The target is the anti-sigma F factor antagonist from Bacillota, or possibly one domain of it: MLLETEKVDNSLIVKIKGELDLLTAETFRNLVERAITAEKAQHLILDLEHVDFIDSSGLGVILGRYRRIREQGGNMAIVGVKPHVKRVLELAGILGIVKVYHQTEQALQEVN

The starting binder is an antibody Fv, made of heavy-chain and light-chain variable domains: VH: EVQLVQSGAEVKKPGASVKVSCKASGYTFTDYQMYWVRQAPGQGLEWIGEIMPALDLPNFNEKFKSRATLTVDTSTSTAYLELSSLRSEDTAVYYCARSPPGLYWGQGTLVTVSS VL: DIQMTQSPSSLSASVGDRVTITCKASQNISSSLAWFQQKPGKAPKGLIRSASTLYSGVPSRFSGSGSGTDFTLTISSLQPEDFATYYCQQYYDIPATFGQGTKVEIK

Computed backbone of the complex, before any changes:
């Protein structure tokens, strides 16, 4: 799993490459939490365009980040997602609370 | 270490149902998706569907959706594929496999459908 | 459904030969492609995922390349244990379809 972060205004953009699963979920959670705190980000944008798989641990970490952001009054969005992964997010109910956009600029506008 | 052990071979008549089990060990069953693939004699591989054991939520190949049922029993770390209304073209070896793809497979279960 | 077409359907080769197998997707699948090896009577064995990432324990003579619609599995120097049938699989969308297979036979 490779993880890249960028802060734009009050939003943290997190790009993930590889799997979001049991083996990677805790590392993802820790790195994102560290970045939110260090950058004082209010909003979170997950770029899942290069994510191949998400298992139940990955779903749990996404929901945990959503709750964490909502507790501080922020919003969360997803940018890019492969169809198989999107289907998993939909079945798990995540798309009912977190919207998916095709472009980062669009997500940045919508979380503010 | 990680093992997927499937139930034994089955012989069925057209119109019957079959239920294949896949017992997992060596890992936390609810942490990984399980998927099912079949291979007819002399043919290639066909994806049937997958299930997320923690949520008990299946996804199906539309070809099988009306006849296939995917379930799990988390207390025994076992996944099940049930296929109903069997036809001769359902004769195949049925495999369970754990995500991520390709690393861990069951030994296969031959299901023969003949009159 | 996304169709995966392998070429060739079969080939004959000698130990030491360089073998190339191609897989073409009916639409863009990014790099969401895996390669498998299957010997008679055995379950498939994973070789490569994400088009080019070798699974742990897979010999370095295996390599994968490609993105989008055109993908290649290469065996740089064929060994006796490499005579098998090879499949590609896309996992970009459901159903996660396989290619029809390529049988590699001893010449």
């Amino acid at each position: 799993m490779l993880l890249e972060t960028e802060k734009v205004d009050n939003s943290l953009i997190v790009k993930i490459k590889g799997e979001l699963d049991l083996l990677t979920a805790e590392t993802f959670r820790n790195l994102v939490e560290r970045a939110i705190t260090a950058e004082k980000a209010q909003h979170l944008i997950l770029d899942l365009e290069h994510v191949d798989f998400i298992d139940s641990s990955g779903l749990g970490v996404i929901l945990g980040r959503y709750r964490r952001i909502r507790e501080q009054g922020g919003n969360m969005a997803i940018v890019g997602v492969k169809p198989h992964v999107k289907r998993v997010l939909e079945l798990a109910g995540i798309l009912g609370i977190v919207k998916v956009y095709h472009q980062t600029e669009q997500a940045l506008q919508e979380v503010n | 270490e990680v093992q997927l052990v499937q139930s034994g071979a089955e012989v069925k008549k057209p119109g019957a149902s079959v239920k294949v089990s896949c017992k997992a060990s060596g890992y936390t069953f609810t942490d990984y998706q399980m998927y099912w693939v079949r291979q007819a004699p002399g043919q290639g591989l066909e994806w049937i569907g997958e299930i997320m054991p923690a949520l008990d939520l299946p996804n199906f190949n539309e070809k099988f959706k009306s006849r296939a049922t995917l379930t799990v029993d988390t207390s025994t770390s076992t996944a099940y594929l049930e296929l109903s209304s069997l036809r001769s073209e359902d004769t195949a070896v049925y495999y369970c496999a754990r995500s991520p793809p390709g690393l861990y497979w069951g030994q296969g279960t031959l299901v023969t459908v003949s009159s | 459904d996304i169709q995966m077409t392998q070429s060739p359907s079969s080939l004959s080769a000698s130990v030491g030969d360089r073998v190339t197998i191609t897989c073409k997707a009916s639409q863009n699948i990014s790099s969401s492609l895996a390669w498998f090896q299957q010997k008679p009577g055995k379950a498939p064995k994973g070789l490569i995922r994400s088009a080019s990432t070798l699974y742990s324990g897979v010999p370095s003579r295996f390599s994968g390349s490609g993105s989008g619609t055109d993908f290649t599995l290469t065996i740089s120097s064929l060994q006796p244990e490499d005579f098998a049938t090879y499949y590609c699989q896309q996992y970009y969308d459901i159903p996660a379809t396989f290619g029809q297979g390529t049988k590699v036979e001893i010449k």

Residues are numbered sequentially along each chain, with no antibody numbering scheme applied. The site on the target has a hydrophobic side, where helices present Leu59, Val88, Leu91 and Ala92, and a polar side that includes Glu19, His50, Asp52, Lys82 and His84. Loops carrying Leu22 and Phe53 also contribute. At the start, heavy-chain CDR-H2 covers the hydrophobic side, CDR-H1 lies near Leu22 and Ser56, and the light chain meets much of the polar side.

Nothing here is measured in a lab: both the structures and the effect of each mutation are computer predictions. Each mutant is compared with the parent sequence, meaning the best design up to that point.

What happens with glutamate in place of light-chain Ser32? This CDR-L1 serine hydrogen bonds to the target's Lys82. Predicted binding is weaker, and the parent sequence stays. The mutant cannot be placed on the target with confidence, so any explanation is an inference. An acid might seem a natural partner for lysine, but the target's Asp52 is also close, and a longer, negative side chain may be both crowded and repelled.

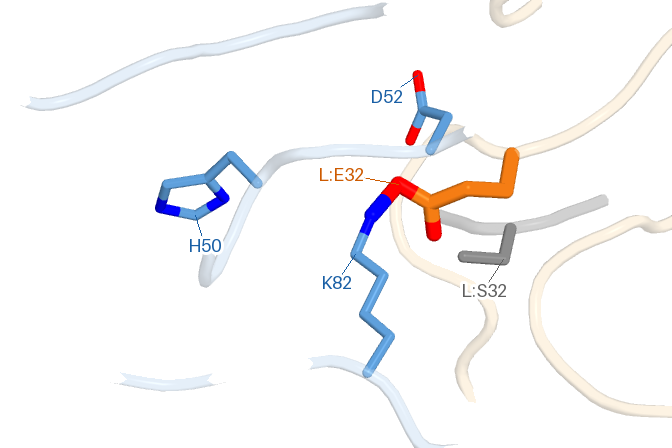
Glutamate in place of light-chain Ser32 near the target's His50, Asp52 and Lys82, with the old side chain in gray, the new one in orange and target residues in blue. Throughout, dashed lines are the polar contacts of just the one model drawn; only those that persist from model to model count as bonds in the text.

How about aspartate in place of light-chain Ser30? This serine, in the same loop, only grazes the target's Lys82. The mutant is expected to be a much stronger binder and becomes the parent sequence. Asp30 rests against Lys82, forms a salt bridge with it and hydrogen bonds to the target's His50. The gain probably comes from turning a nearly idle position into a partner for both. Evidently it matters where around the lysine a negative charge goes.

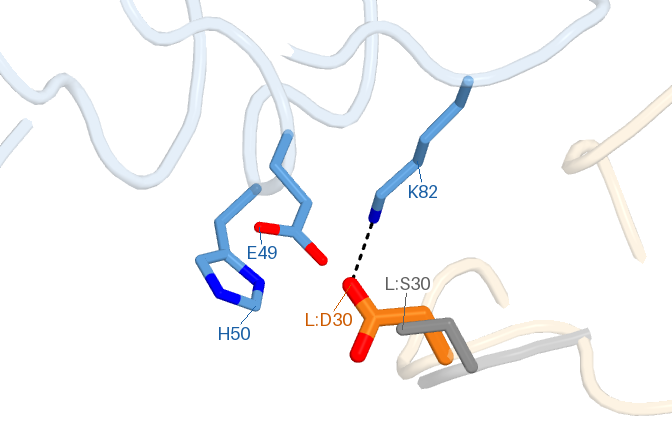
Aspartate in place of light-chain Ser30, with the target's Glu49, His50 and Lys82.

What does glycine do in place of light-chain Tyr91? This CDR-L3 tyrosine lies against the target's Asp52, and its backbone hydrogen bonds to the target's His84. Predicted binding is far weaker, so Tyr91 stays. No reliable complex emerges. Glycine could in principle make the same backbone bond, but it removes the ring's packing and adds flexibility, which may leave the loop poorly positioned.

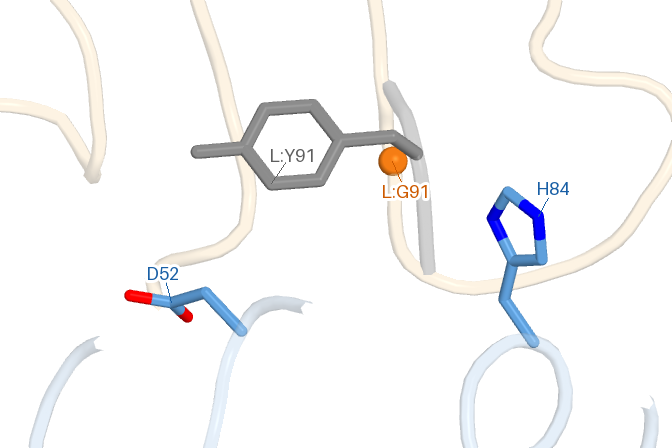
Glycine in place of light-chain Tyr91, laid onto the parent sequence's pose, with the target's Asp52 and His84.

Next door, what about tryptophan in place of light-chain Tyr92? The tyrosine sits against the target's Lys82 and Pro83 and shares a backbone-to-backbone hydrogen bond with His84. This mutant is expected to be a far weaker binder and is dropped. Its position on the target is uncertain. Aromatic rings often pack well on proline and on the hydrocarbon stem of lysine, so the result suggests that this spot needs something more specific than an aromatic surface.

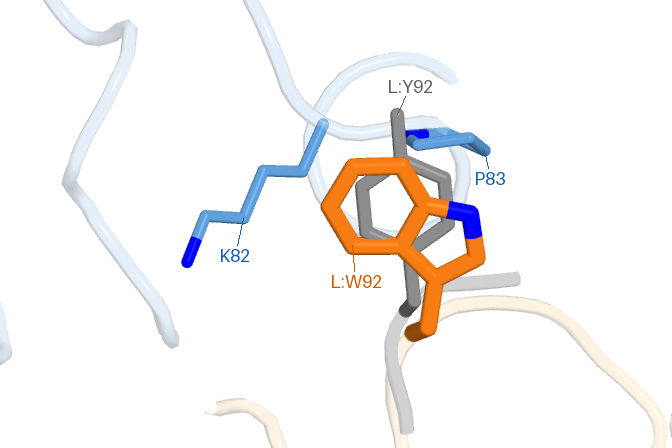
Tryptophan in place of light-chain Tyr92, with the target's Lys82 and Pro83.

And isoleucine in place of light-chain Tyr92? This offers the target's Lys82 and Pro83 a branched aliphatic group where the ring was. Again predicted binding is much weaker, and the parent sequence is unchanged. With no dependable model of the complex, we can only infer that hydrophobic character does not substitute for tyrosine's particular shape and chemistry.

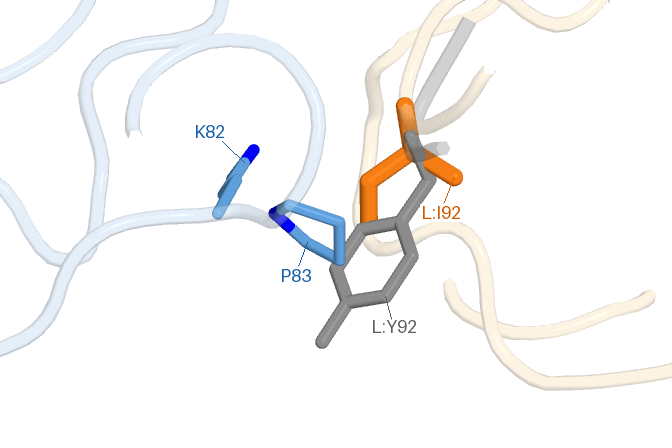
Isoleucine in place of light-chain Tyr92, with the target's Lys82 and Pro83.

What comes of phenylalanine in place of heavy-chain Pro100? The proline, in CDR-H3, makes only slight contact with the target's Phe53. The mutant is expected to bind far more weakly and is not kept. It has no trustworthy bound arrangement, let alone a clear pairing of the rings. A rigid, nonpolar ring may be hard to accommodate here, where acidic target residues surround Phe53.

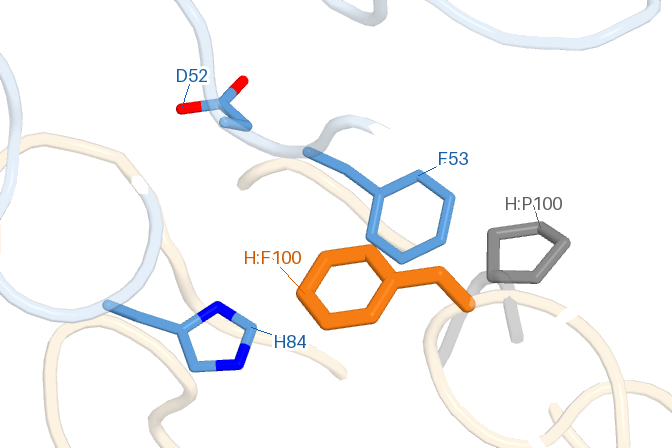
Phenylalanine in place of heavy-chain Pro100, with the target's Asp52, Phe53 and His84.

How does threonine fare in place of light-chain Ser32? In the current parent sequence, the serine hydrogen bonds to both Asp52 and Lys82 of the target. Predicted binding is essentially unchanged, and serine stays. Thr32 keeps the bond to Lys82, while its contact with Asp52 becomes simple packing. A small side chain with a hydroxyl seems sufficient, and the extra methyl group brings no net benefit.

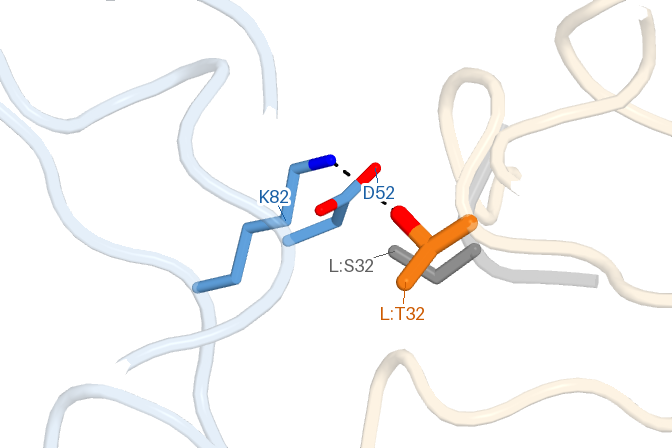
Threonine in place of light-chain Ser32, with the target's Asp52 and Lys82.

What about asparagine in place of heavy-chain Pro100? Once more the starting point is a proline that just brushes the target's Phe53. Predicted binding is stronger, and this mutant takes over as the parent sequence. Asn100 packs properly against Phe53. Replacing proline may let the loop settle closer, while a polar side chain probably suits the acidic surroundings better than phenylalanine does.

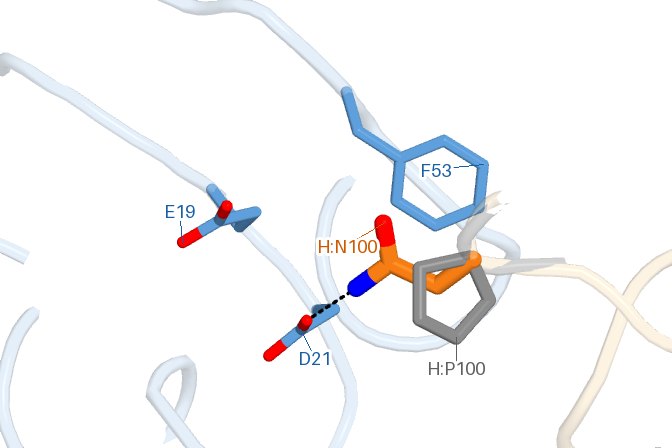
Asparagine in place of heavy-chain Pro100, with the target's Glu19, Asp21 and Phe53.

What is the effect of asparagine in place of heavy-chain Gln33? This CDR-H1 glutamine touches the target's Phe53 and hydrogen bonds to the backbone of its Ile54. The mutant is expected to be a weaker binder, so glutamine is retained. Asn33 loses both interactions and leans on the target's Asp55. It has the same amide group on a side chain one carbon shorter, so the likely problem is reach.

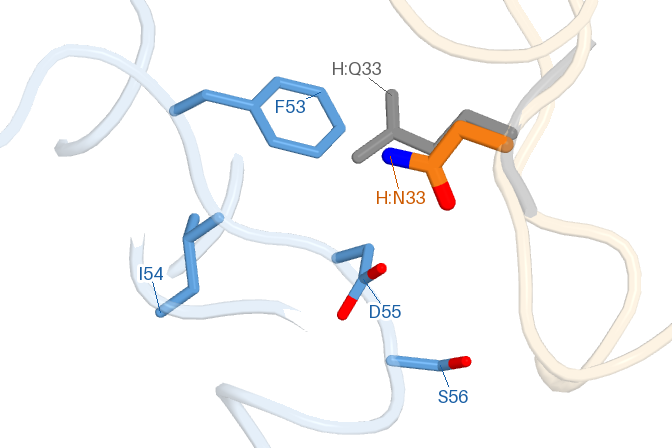
Asparagine in place of heavy-chain Gln33, with the target's Phe53, Ile54, Asp55 and Ser56.

What follows from glycine in place of heavy-chain Ala54? This CDR-H2 alanine has only a glancing contact with the target's Ser56. Predicted binding turns out much weaker, and the mutation is discarded. The complex is no longer modelled with confidence, and so slight a contact does not explain so large a loss. Perhaps glycine loosens the loop that holds heavy-chain Met52, Leu55 and Leu57 against the target's hydrophobic side.

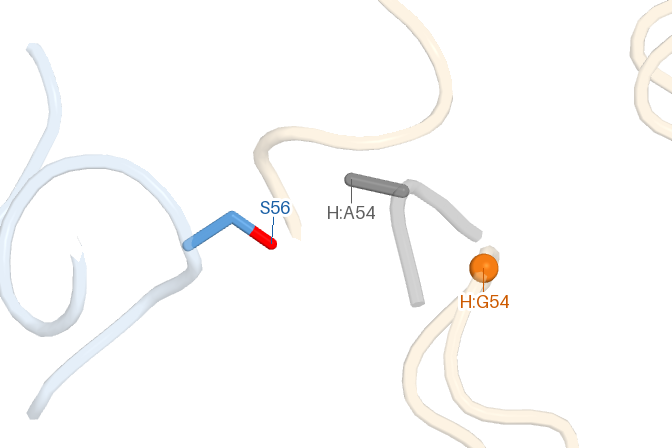
Glycine in place of heavy-chain Ala54, with the target's Ser56.

What happens with phenylalanine in place of light-chain Tyr92? The ring that lies on the target's Lys82 and Pro83 remains, and only its hydroxyl goes. The mutant is expected to be a much weaker binder, so Tyr92 stays. No convincing pose is found. The comparison points to the hydroxyl, which tryptophan and isoleucine also lack, but the contacts do not show its role: tyrosine's hydrogen bond to the target's His84 uses the backbone.

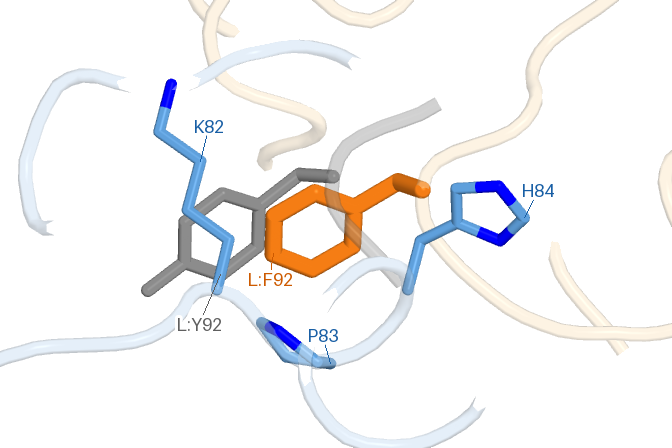
Phenylalanine in place of light-chain Tyr92, with the target's Lys82, Pro83 and His84.

How about valine in place of light-chain Ser32? The serine bonds to the target's Asp52 and Lys82, and valine is close to threonine in shape, with a methyl where the hydroxyl would be. Predicted binding is far weaker, and the parent sequence stands. The bound arrangement is unresolved, but the series is informative. Since threonine is tolerated, branching is unlikely to be the problem. Together with the glutamate result, this suggests that the position needs a small, neutral hydrogen-bonding group between the target's opposite charges.

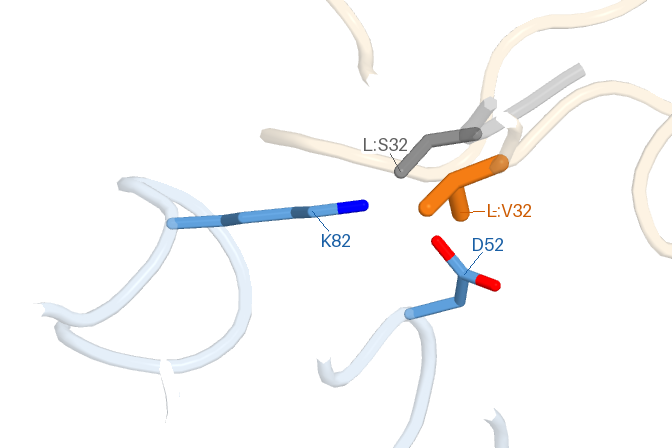
Valine in place of light-chain Ser32, laid onto the parent sequence's pose, with the target's Asp52 and Lys82.

What does proline do in place of light-chain Tyr92? This changes both the side chain that meets the target's Lys82 and Pro83 and the backbone that bonds to His84. A far weaker binder is expected, and the mutant is set aside. It too lacks a credible pose. Proline's constrained backbone could disturb the His84 bond, but substitutions with ordinary backbones also fare badly, so losing the tyrosine side chain may be explanation enough.

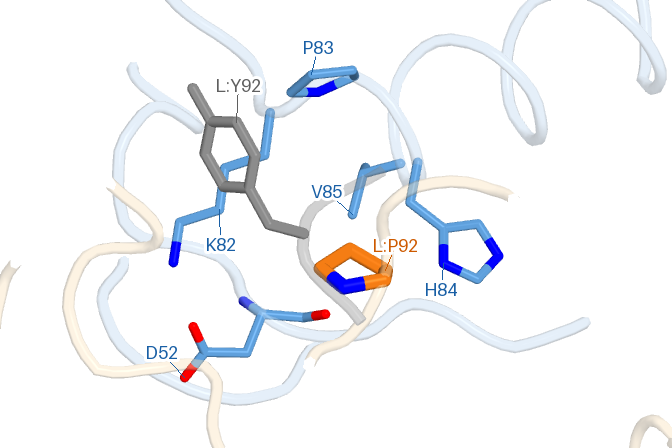
Proline in place of light-chain Tyr92, laid onto the parent sequence's pose, with the target's Asp52, Lys82, Pro83, His84 and Val85.

What about lysine in place of heavy-chain Leu57? This CDR-H2 leucine rests on the target's Leu91. Predicted binding is much weaker, so leucine remains. The prediction does not settle on a complex. Lysine would bring a charge to a hydrophobic contact, and its positive tip may also be repelled by the target's nearby Arg87.

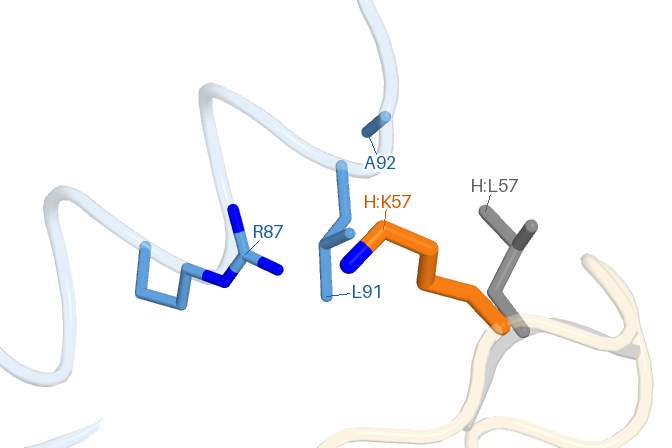
Lysine in place of heavy-chain Leu57, laid onto the parent sequence's pose, with the target's Arg87, Leu91 and Ala92.

How does valine fare in place of heavy-chain Tyr32? This CDR-H1 tyrosine lies against the target's Leu22. The mutant is expected to be a stronger binder and is carried forward as the parent sequence. Val32 keeps the Leu22 contact, and the gains appear elsewhere. Heavy-chain Asp31 forms a backbone-to-backbone hydrogen bond with the target's Ser56, heavy-chain Gln33 meets the target's Asp55, and heavy-chain Leu55 reaches the target's Leu91. The smaller side chain probably lets the heavy chain sit more snugly.

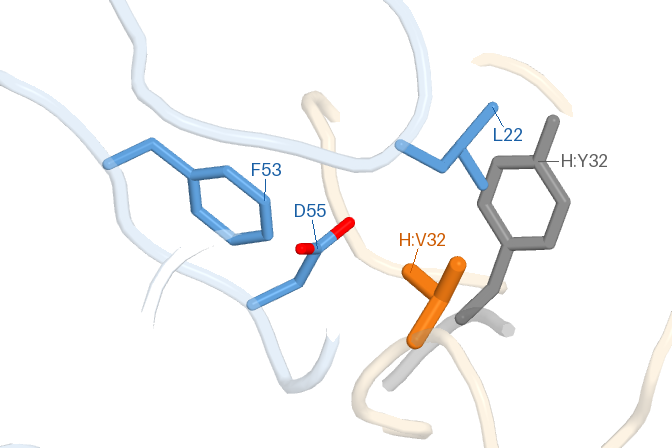
Valine in place of heavy-chain Tyr32, with the target's Leu22, Phe53 and Asp55.

What comes of arginine in place of heavy-chain Asn100? The asparagine packs against the target's Phe53. Predicted binding is about the same, and Asn100 is kept. Arg100 maintains the Phe53 contact and adds a salt bridge to the target's Glu19. Heavy-chain Val32 gains contact with the target's Asp55, while heavy-chain Ser99 loses its contact with Phe53, so the changes may cancel out. That arginine fits also suggests that size alone is not phenylalanine's problem at this position.

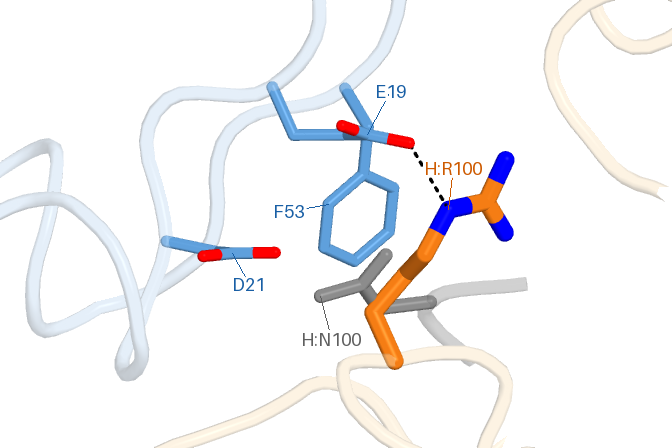
Arginine in place of heavy-chain Asn100, with the target's Glu19, Asp21 and Phe53.

What happens with threonine in place of heavy-chain Glu50? This CDR-H2 glutamate both hydrogen bonds to the target's His84 and packs against it. The mutant is expected to be a far weaker binder and is not adopted. Its placement on the target is unreliable. Threonine is shorter and uncharged, and probably cannot reach the histidine as the carboxylate does.

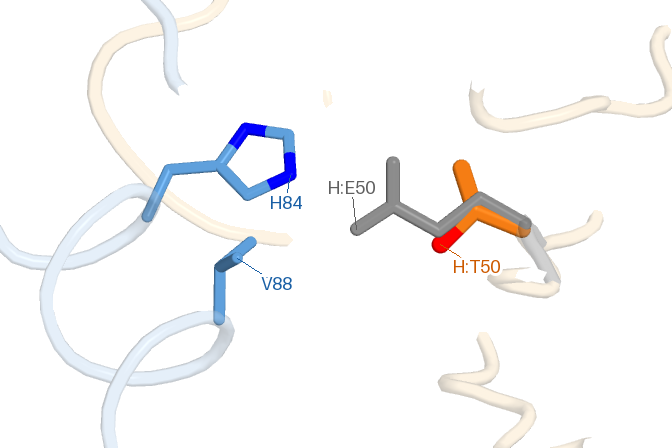
Threonine in place of heavy-chain Glu50, laid onto the parent sequence's pose, with the target's His84 and Val88.

The best design overall carries aspartate in place of light-chain Ser30, asparagine in place of heavy-chain Pro100 and valine in place of heavy-chain Tyr32. Its interface is modelled with confidence, and its predicted binding is far stronger than that of the starting antibody.

Its sequence is: VH: EVQLVQSGAEVKKPGASVKVSCKASGYTFTDVQMYWVRQAPGQGLEWIGEIMPALDLPNFNEKFKSRATLTVDTSTSTAYLELSSLRSEDTAVYYCARSNPGLYWGQGTLVTVSS VL: DIQMTQSPSSLSASVGDRVTITCKASQNIDSSLAWFQQKPGKAPKGLIRSASTLYSGVPSRFSGSGSGTDFTLTISSLQPEDFATYYCQQYYDIPATFGQGTKVEIK

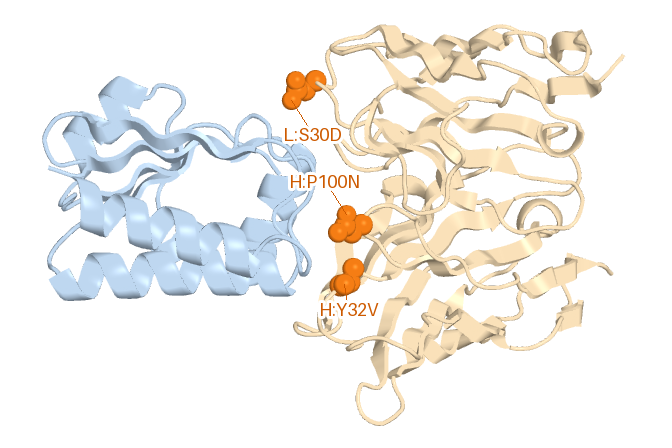
The whole final complex, with the target in pale blue, the binder in pale orange and the side chains that differ from the start as orange spheres.

So what does this target want from a binder? Around its Lys82, the predictions favor an aspartate at light-chain position 30, which also reaches the target's His50, and serine or threonine at light-chain position 32. They favor keeping light-chain Tyr91 and Tyr92, whose backbones bond to the target's His84, with heavy-chain Glu50 engaging that same histidine.

Near the target's Phe53, they favor a polar residue such as asparagine or arginine at heavy-chain position 100, and a glutamine at heavy-chain position 33 long enough to reach the backbone of the target's Ile54. A compact valine at heavy-chain position 32 suits the target's Leu22. Heavy-chain Met52, Leu55 and Leu57 provide nonpolar cover for the hydrophobic side, though only Leu57 is tested directly.

The predictions argue against glutamate or valine at light-chain position 32, phenylalanine at heavy-chain position 100, lysine at heavy-chain position 57, and shortening heavy-chain Gln33 or Glu50. They also disfavor glycine at light-chain position 91 or heavy-chain position 54, and every replacement tried for light-chain Tyr92, even one as similar as phenylalanine.